Q: How does a small helical protein hold on to a surface that mixes acidic side chains, exposed backbone and aromatic patches? That is the problem posed by this site on an antirestriction protein from Ackermannviridae sp.

The target sequence is: MTTTIREYIKDNCHIDYDAVIAYFESGYCNVEVDIDFEYDDEKEAGEFEISEDYDDYYSEIDLQKELADALIEKAEENYQCDDDGFEDMVNELYIDPCIEGAANPDTIYRYFDYDSFRRDLLMGDYFEHNGYYFLAY

The starting minibinder, of 91 residues, is: VSLEELSPEKQRKILERRLPRKKVNLGKLTTDLGYITQKIAGARAEIAANPMPFMEVYLGPPLEIHEHKTENIAELIEEIAEVEAKLAALS

Predicted starting complex, target first:
Amino acid sequence: MTTTIREYIKDNCHIDYDAVIAYFESGYCNVEVDIDFEYDDEKEAGEFEISEDYDDYYSEIDLQKELADALIEKAEENYQCDDDGFEDMVNELYIDPCIEGAANPDTIYRYFDYDSFRRDLLMGDYFEHNGYYFLAY
Amino acid sequence: VSLEELSPEKQRKILERRLPRKKVNLGKLTTDLGYITQKIAGARAEIAANPMPFMEVYLGPPLEIHEHKTENIAELIEEIAEVEAKLAALS
């Protein structure tokens, strides 16, 4: 049965599949997996005229799966949040440490300019692609 | 599985796909490093003008990102050179 590396990624990632693909398409991903690579890992040696072709076929499958694993690992390591989680991320990483023990912390959250801060963070600190946010390493 | 275990034809195709992707990544990281460097310099100037106990919290993440980007850029430059050398050897 023929399958693809896309299906392999769907079966093995722990964050949203769409986030992994957003990372891959972002230009920040240094993993060169061919996500549209098609393969059948049930082919037998008898289907090949020479053993070198059998070995070459399975070596490429193994390489693409290893690259897919690396893609998943990098995407999951760098993933921070989606659009719905952005303000919570800013609160936890940037605001809360600065206002520990403040008398009126809710006033700070109410008047904080999240839109301006988002624009600043996306200039070098993070990148966003398709509603998903990653460390811009 | 290492790339060298594949036929030379497959090795060349994979490397030709790798090279432009690495160059795009290098461009993005280099631009971002410029932005982070400016942010760090600006934050340091503000701290010097108005020293406050918690300003180091603002510097922690951008300093860490700057360190990682610097290391990743250096590694990426070496990787590009390696891919180019391998392509030359396969031609």

A: Charges need partners, backbone groups need hydrogen bonds, and rings need cover. All the structures and binding effects here are computed, and none has been checked by experiment. Each step changes the binder and is compared with the incumbent, the best design so far.

Q: The first step is Lys28Glu. In the binder's first helix, this lysine lies against the target's Gly27 and Tyr28. What happens?

A: Predicted affinity decreases sharply, and the variant cannot be placed reliably on the target. Reversing the charge probably sits badly with so acidic a partner.

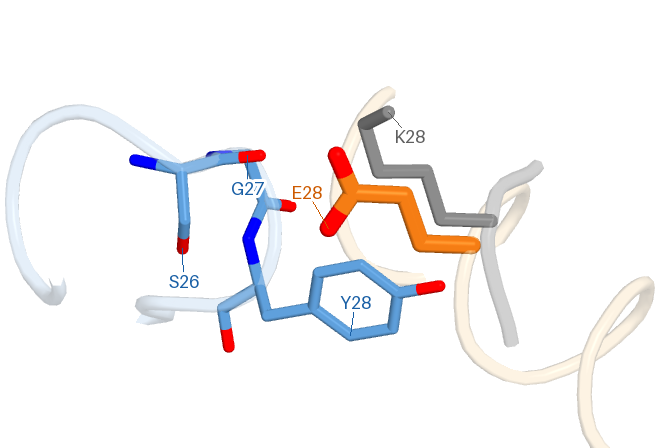
Lys28Glu overlaid on the earlier pose near target Ser26, Gly27 and Tyr28, with the old side chain gray, the new one orange and target residues blue. Here and below, any dashes link polar atoms that lie close in one sampled model; the discussion ignores those that don't recur across predictions.

Q: What about Glu79Thr, in the second helix, where the glutamate hydrogen-bonds to target Asn30?

A: It comes out behind in the prediction. Threonine makes no lasting contact, presumably being too short, and binder Lys22 shifts its hydrogen bond from the side chain of target Asn30 to the backbone.

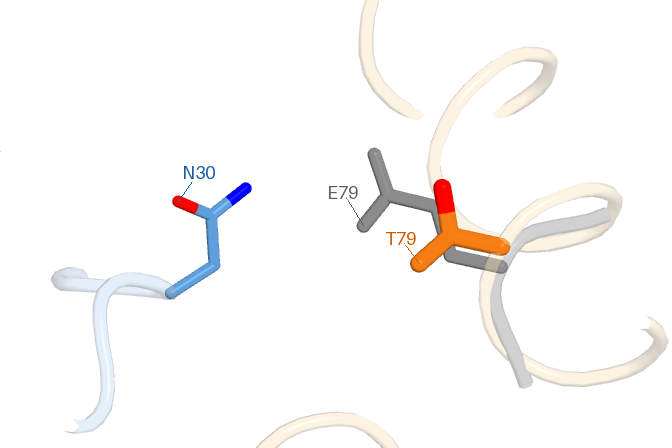
Glu79Thr, shown with target Asn30.

Q: Next is Leu3Val + Ile14Phe + Leu29Glu. Leu3, in the opening loop, grazes target Leu63; Ile14 brushes target Leu63 and Gln64; and Leu29 rests against target Tyr28 and Tyr137.

A: The variant is predicted to bind far more weakly, with no dependable binding mode. Putting a carboxylate against the tyrosines is a plausible cause, but the substitutions cannot be judged separately.

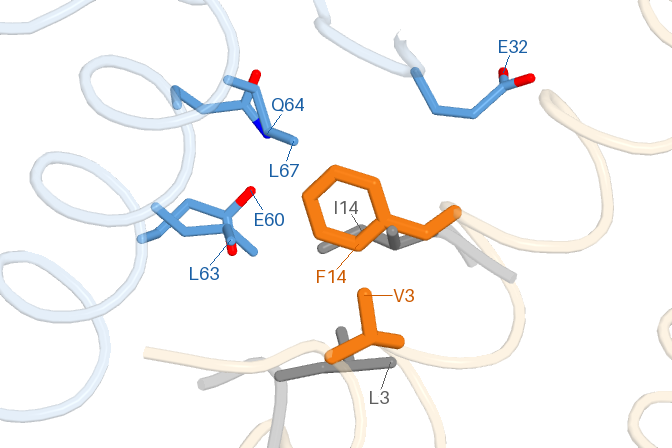
Ile14Phe and Leu3Val, with target Glu32, Glu60, Leu63, Gln64 and Leu67.

Q: Lys69, in the second helix, hydrogen-bonds to the backbone of target Gly124 and Ala136. How does Lys69Ala fare?

A: It underperforms badly in silico, and its position on the target is uncertain. Alanine has no amino group to offer the backbone carbonyls, so an anchor is probably lost.

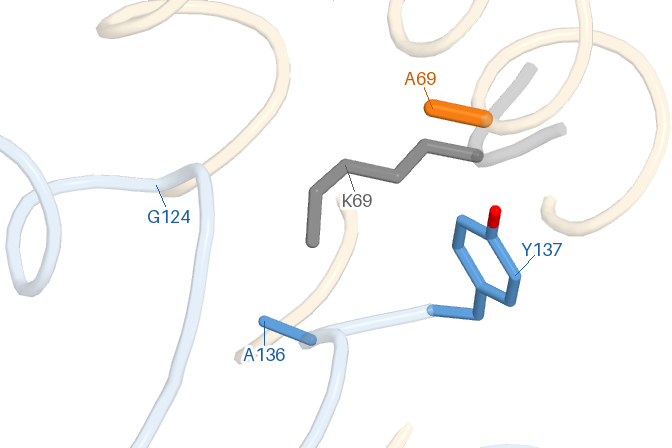
Lys69Ala overlaid on the earlier pose, beside target Gly124, Ala136 and Tyr137.

Q: And Pro61His? This second-helix proline sits against target Tyr94.

A: Predicted affinity increases, and this variant becomes the incumbent. Histidine keeps the contact with target Tyr94 and adds a hydrogen bond, while binder Phe54 now meets target Tyr94, Phe112 and Phe117. A polar ring suits a tyrosine neighbor, and removing proline may also let the helix settle against the aromatic patch.

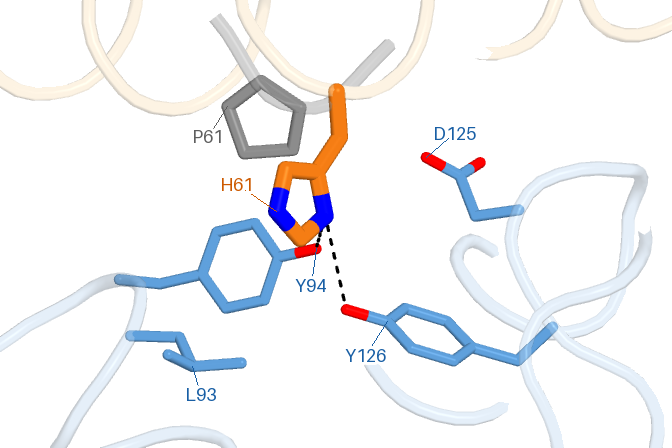
Pro61His among target Leu93, Tyr94, Asp125 and Tyr126.

Q: With His61 in place, consider Ile14Thr + Phe54Trp + Glu64Arg. Ile14 skims target Leu63 and Gln64, Phe54 nestles among target Tyr94, Cys98, Phe112 and Phe117, and Glu64 just reaches target Tyr137.

A: This comes out far behind in the prediction, without a trustworthy arrangement of the complex. Tryptophan may be too bulky for the pocket, though either companion substitution could contribute.

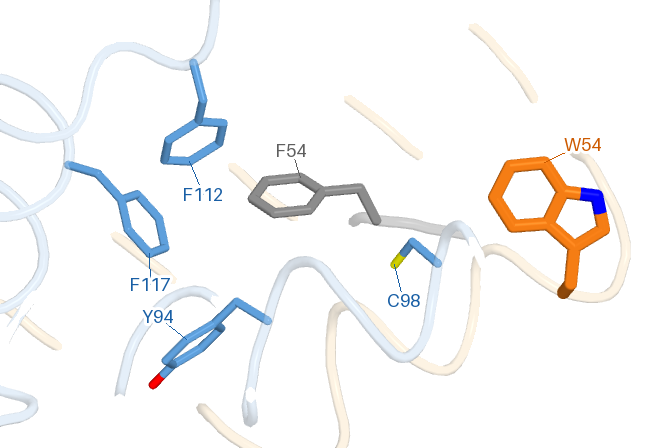
Phe54Trp overlaid on the earlier pose, amid target Tyr94, Cys98, Phe112 and Phe117.

Q: What does Phe54Ile do alone, in that same largely aromatic pocket?

A: The design is predicted to bind more weakly. Isoleucine touches only target Cys98 and misses the rings. Hydrophobicity alone seems insufficient here, and phenylalanine's flat shape and reach probably matter.

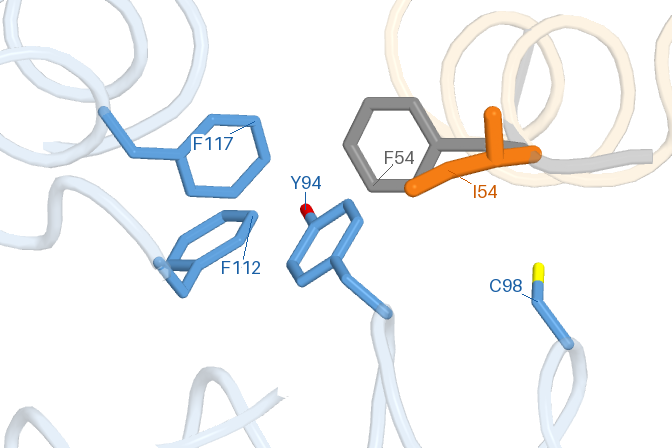
Phe54Ile, with target Tyr94, Cys98, Phe112 and Phe117.

Q: Lys10, in the first helix, forms salt bridges with target Asp56 and Glu60. What follows from Lys10Arg?

A: A large decrease in predicted affinity. Arginine keeps the bridge to target Glu60 but loses Asp56. Nearby, binder Leu6 leaves target Ser59 and Glu60, and binder Ser7 loses its backbone hydrogen bond to target Asp56. The charge is unchanged, so the broader guanidinium group probably fits poorly and unsettles the loop.

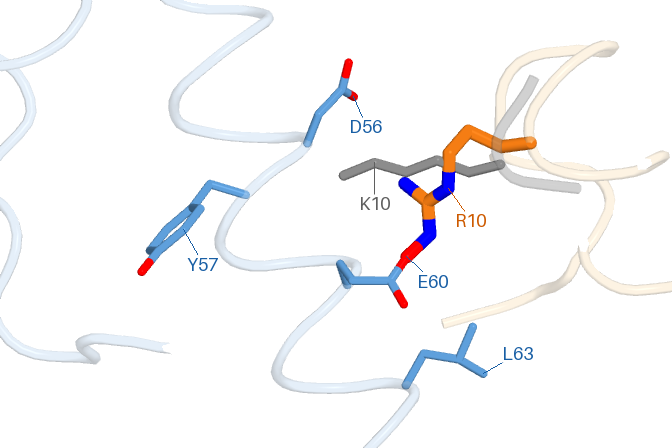
Lys10Arg beside target Asp56, Tyr57, Glu60 and Leu63.

Q: Now Lys69Leu. In the incumbent, this lysine hydrogen-bonds to the backbone of target Ala136.

A: It is predicted to bind much more weakly, and no convincing pose emerges. Leucine offers more bulk than alanine, but both lack the charge and the hydrogen-bond donor, which suggests that lysine's tip is what counts.

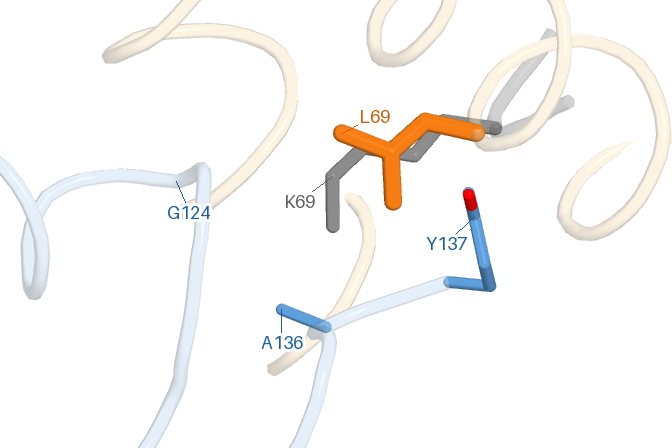
Lys69Leu overlaid on the earlier pose, near target Gly124, Ala136 and Tyr137.

Q: How about Val1Met + Tyr35Phe + Lys69Leu? Val1 lies along target Ser59, Asp62 and Leu63, with a backbone hydrogen bond to Glu66. Tyr35 leans on target Met123, and Lys69 bonds to the target backbone at Ala136.

A: The combination falls far behind in the prediction. The binder shifts: Met1 retains only target Ser59 and Leu63, Phe35 has no stable partner, and Leu69 meets target Tyr28. Binder Arg21 also loses contact with target Cys29, Asn30 and Glu32. Lys69Leu is damaging alone, so it may well account for much of this.

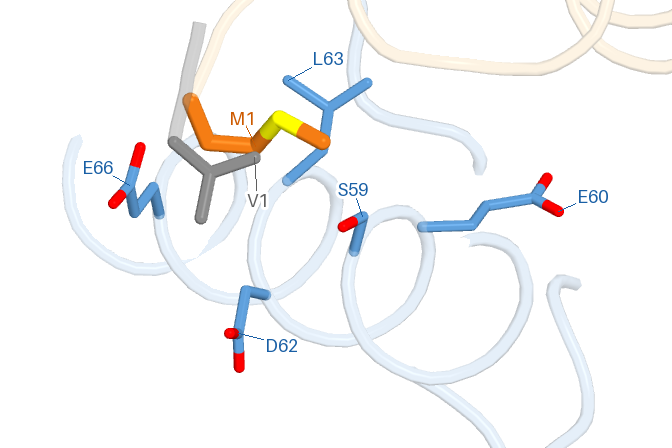
Val1Met, with target Ser59, Glu60, Asp62, Leu63 and Glu66.

Q: Then comes Leu6Ala + Lys28Arg + His68Ala. Leu6 covers target Ser59 and Glu60, Lys28 adjoins target Gly27 and Tyr28, and His68 rests on target Tyr137.

A: Predicted affinity decreases steeply. Arg28 keeps its neighbors and adds a hydrogen bond to the backbone of target Ser26, and Ala68 still touches target Tyr137. However, Ala6 loses its hold, and binder Val1 lets go of target Ser59 and Asp62 and its bond to Glu66. A loosened opening loop is a likely explanation, though no substitution is isolated.

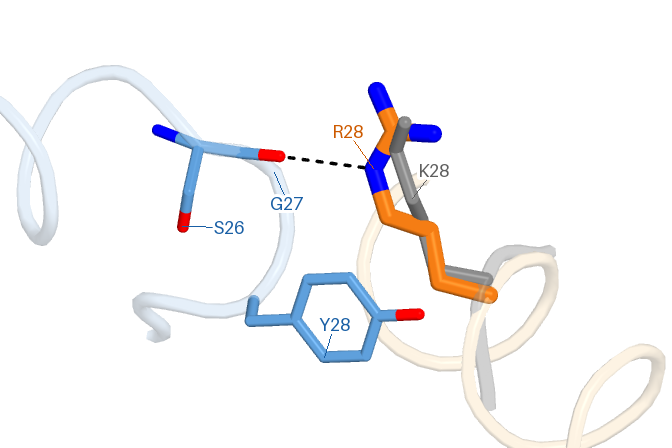
Lys28Arg near target Ser26, Gly27 and Tyr28.

Q: What of Gly34Pro + Tyr35Phe + Ile65Ala? Gly34 has no regular target partner, Tyr35 contacts target Met123, and Ile65 lies against target Asp125 and Tyr137.

A: This variant underperforms in silico. Pro34 stays out of contact, Phe35 only brushes target Met123, and Ala65 only grazes target Asp125. Binder Asn25 and Lys28 gain hydrogen bonds to the target backbone, but Arg21 loses contacts. Thinner packing and a proline within the first helix could both be costly.

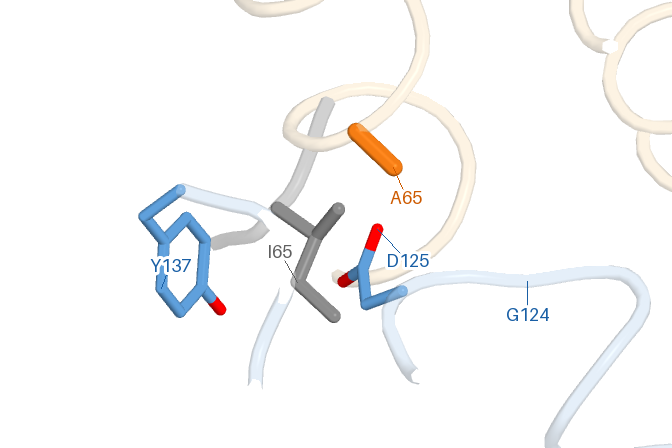
Ile65Ala, with target Gly124, Asp125 and Tyr137.

Q: Lys10Glu revisits the lysine that bridges target Asp56 and Glu60. What is the prediction?

A: Much weaker binding is predicted. Glutamate puts a negative charge beside those carboxylates, probably turning attraction into repulsion, and binder Leu6, Val24 and Phe54 also lose contacts. Taken with the arginine result, the site appears to need both lysine's charge and its shape.

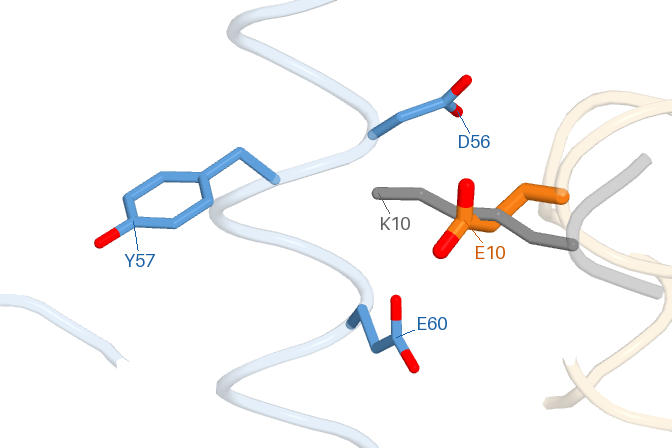
Lys10Glu beside target Asp56, Tyr57 and Glu60.

Q: And Leu3Tyr, where the loop leucine only grazes target Leu63?

A: Predicted affinity decreases. Tyrosine makes no more of that contact than leucine does. Binder Ile14 gains contacts, while Val1 loses its hydrogen bond to target Glu66 and other contacts rearrange. These mixed changes give no clear cause.

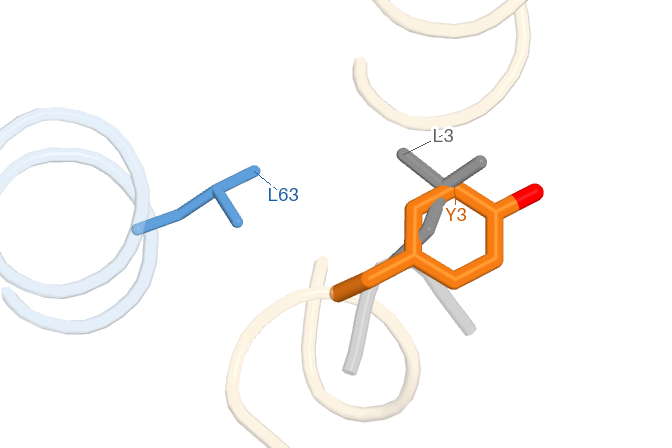
Leu3Tyr, shown with target Leu63.

Q: In the same loop, Glu5 lightly touches target Asp56 and Ser59. How does Glu5Pro compare?

A: It comes out behind in the prediction. Proline keeps those faint contacts and binder Leu3 settles onto target Leu63, but binder Val1 loses target Ser59 and Asp62, and binder Ser7 loses a hydrogen bond to target Asp56. Proline's rigidity may reshape the loop, outweighing any benefit from removing a negative charge.

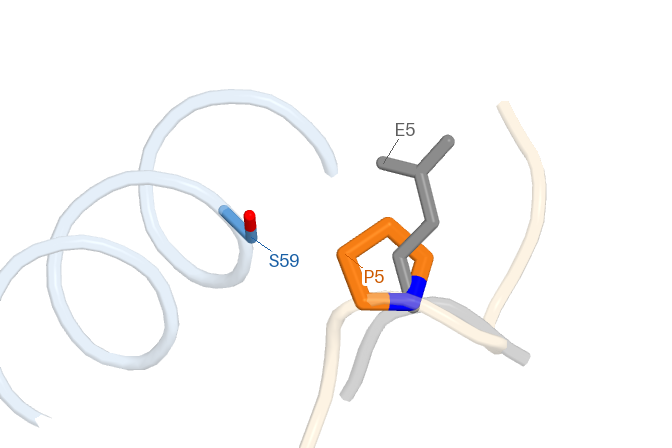
Glu5Pro near target Ser59.

Q: Take Leu6Met + Pro53Thr + Tyr58Trp. Leu6 sits on target Ser59 and Glu60, and Pro53 skims target Cys98. Tyr58 lies against target Phe117 and Asp120, hydrogen-bonding to the latter.

A: Together they are predicted to bind more weakly. Met6 moves to target Leu63, and Thr53 has no lasting contact. Trp58 meets target Tyr94, Cys98 and Phe117 and bonds to the Tyr94 backbone, but gives up Asp120. Binder Ser7 also loses its bonds to target Asp56. The new aromatic packing apparently cannot offset these losses.

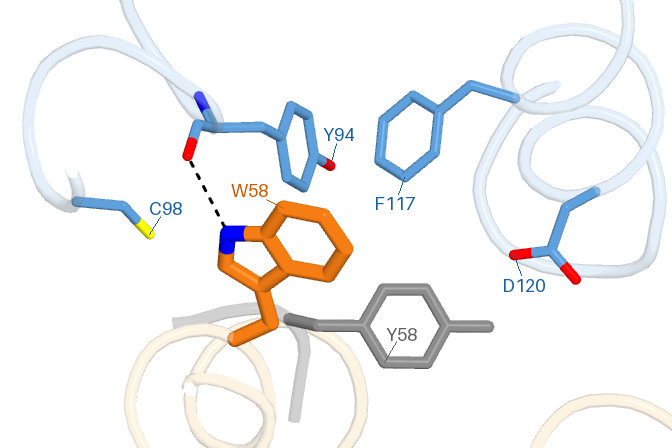
Tyr58Trp among target Tyr94, Cys98, Phe117 and Asp120.

Q: What about Leu6Phe alone, replacing the leucine over target Ser59 and Glu60?

A: Predicted affinity is essentially unchanged, so the incumbent stays. Phenylalanine spreads across target Asp56, Ser59, Glu60 and Leu63, but binder Lys10 loses its salt bridge to target Asp56. The gain and loss may roughly cancel.

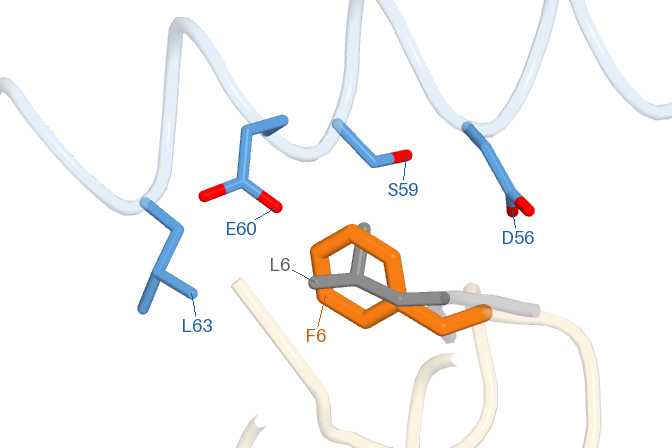
Leu6Phe, with target Asp56, Ser59, Glu60 and Leu63.

Q: Next is Lys23Gln + Pro62Leu + Ile65His. Lys23 has no consistent target contact, Pro62 just brushes target Asp125, and Ile65 rests against target Asp125 and Tyr137.

A: This outperforms the incumbent in silico and replaces it. Gln23 stays clear of the target, and Leu62 remains marginal. His65 hydrogen-bonds to target Asp125, keeps Tyr137, and also reaches Tyr126 and Leu135. A polar ring plausibly suits this mix of acid and hydrophobic groups, and removing another proline may help the helix, but the credit belongs to the set.

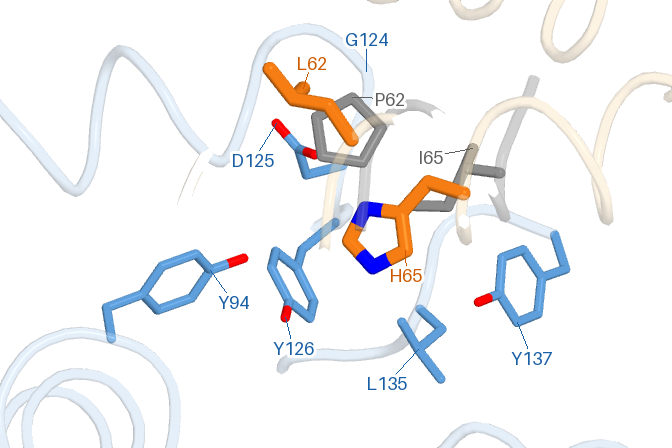
Ile65His and Pro62Leu, with target Tyr94, Gly124, Asp125, Tyr126, Leu135 and Tyr137.

Q: Which design is best overall?

A: The one carrying Lys23Gln + Pro61His + Pro62Leu + Ile65His. It is predicted to bind far more tightly than the start, with a confidently modeled interface.

Its sequence is: VSLEELSPEKQRKILERRLPRKQVNLGKLTTDLGYITQKIAGARAEIAANPMPFMEVYLGHLLEHHEHKTENIAELIEEIAEVEAKLAALS

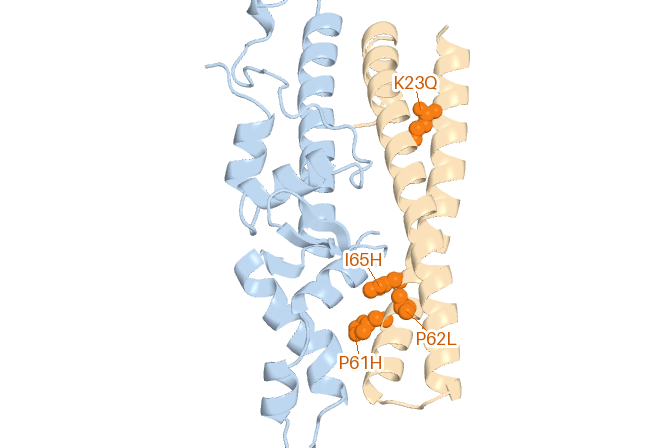
The final complex, with the target pale blue, the binder pale orange and side chains that differ from the start as orange spheres.

Q: So what does this target want from a binder?

A: The predictions favor positive side chains in precise places. Binder Lys10 pairs with target Asp56 and Glu60, Lys69 donates hydrogen bonds to the target backbone at Gly124 and Ala136, and Lys28 lies by target Gly27 and Tyr28. Binder Arg17, Arg18 and Lys39 also form salt bridges, and Arg21 bonds to the target backbone, though these positions are never varied.

On the second helix, the predictions favor rings: Phe54 in the target's aromatic pocket, His61 by target Leu93 and Tyr94, and, as part of a set, His65 by target Asp125 and Tyr137. They also prefer glutamate to threonine at binder position 79, and accept leucine or phenylalanine at position 6.

They argue against acids at binder positions 10 and 28, arginine at 10, nonpolar replacements at 69 and isoleucine at 54. Changes that pull the binder's opening loop away from the target helix running from Asp56 to Glu66 also tend to lower predicted affinity, even when new contacts appear elsewhere.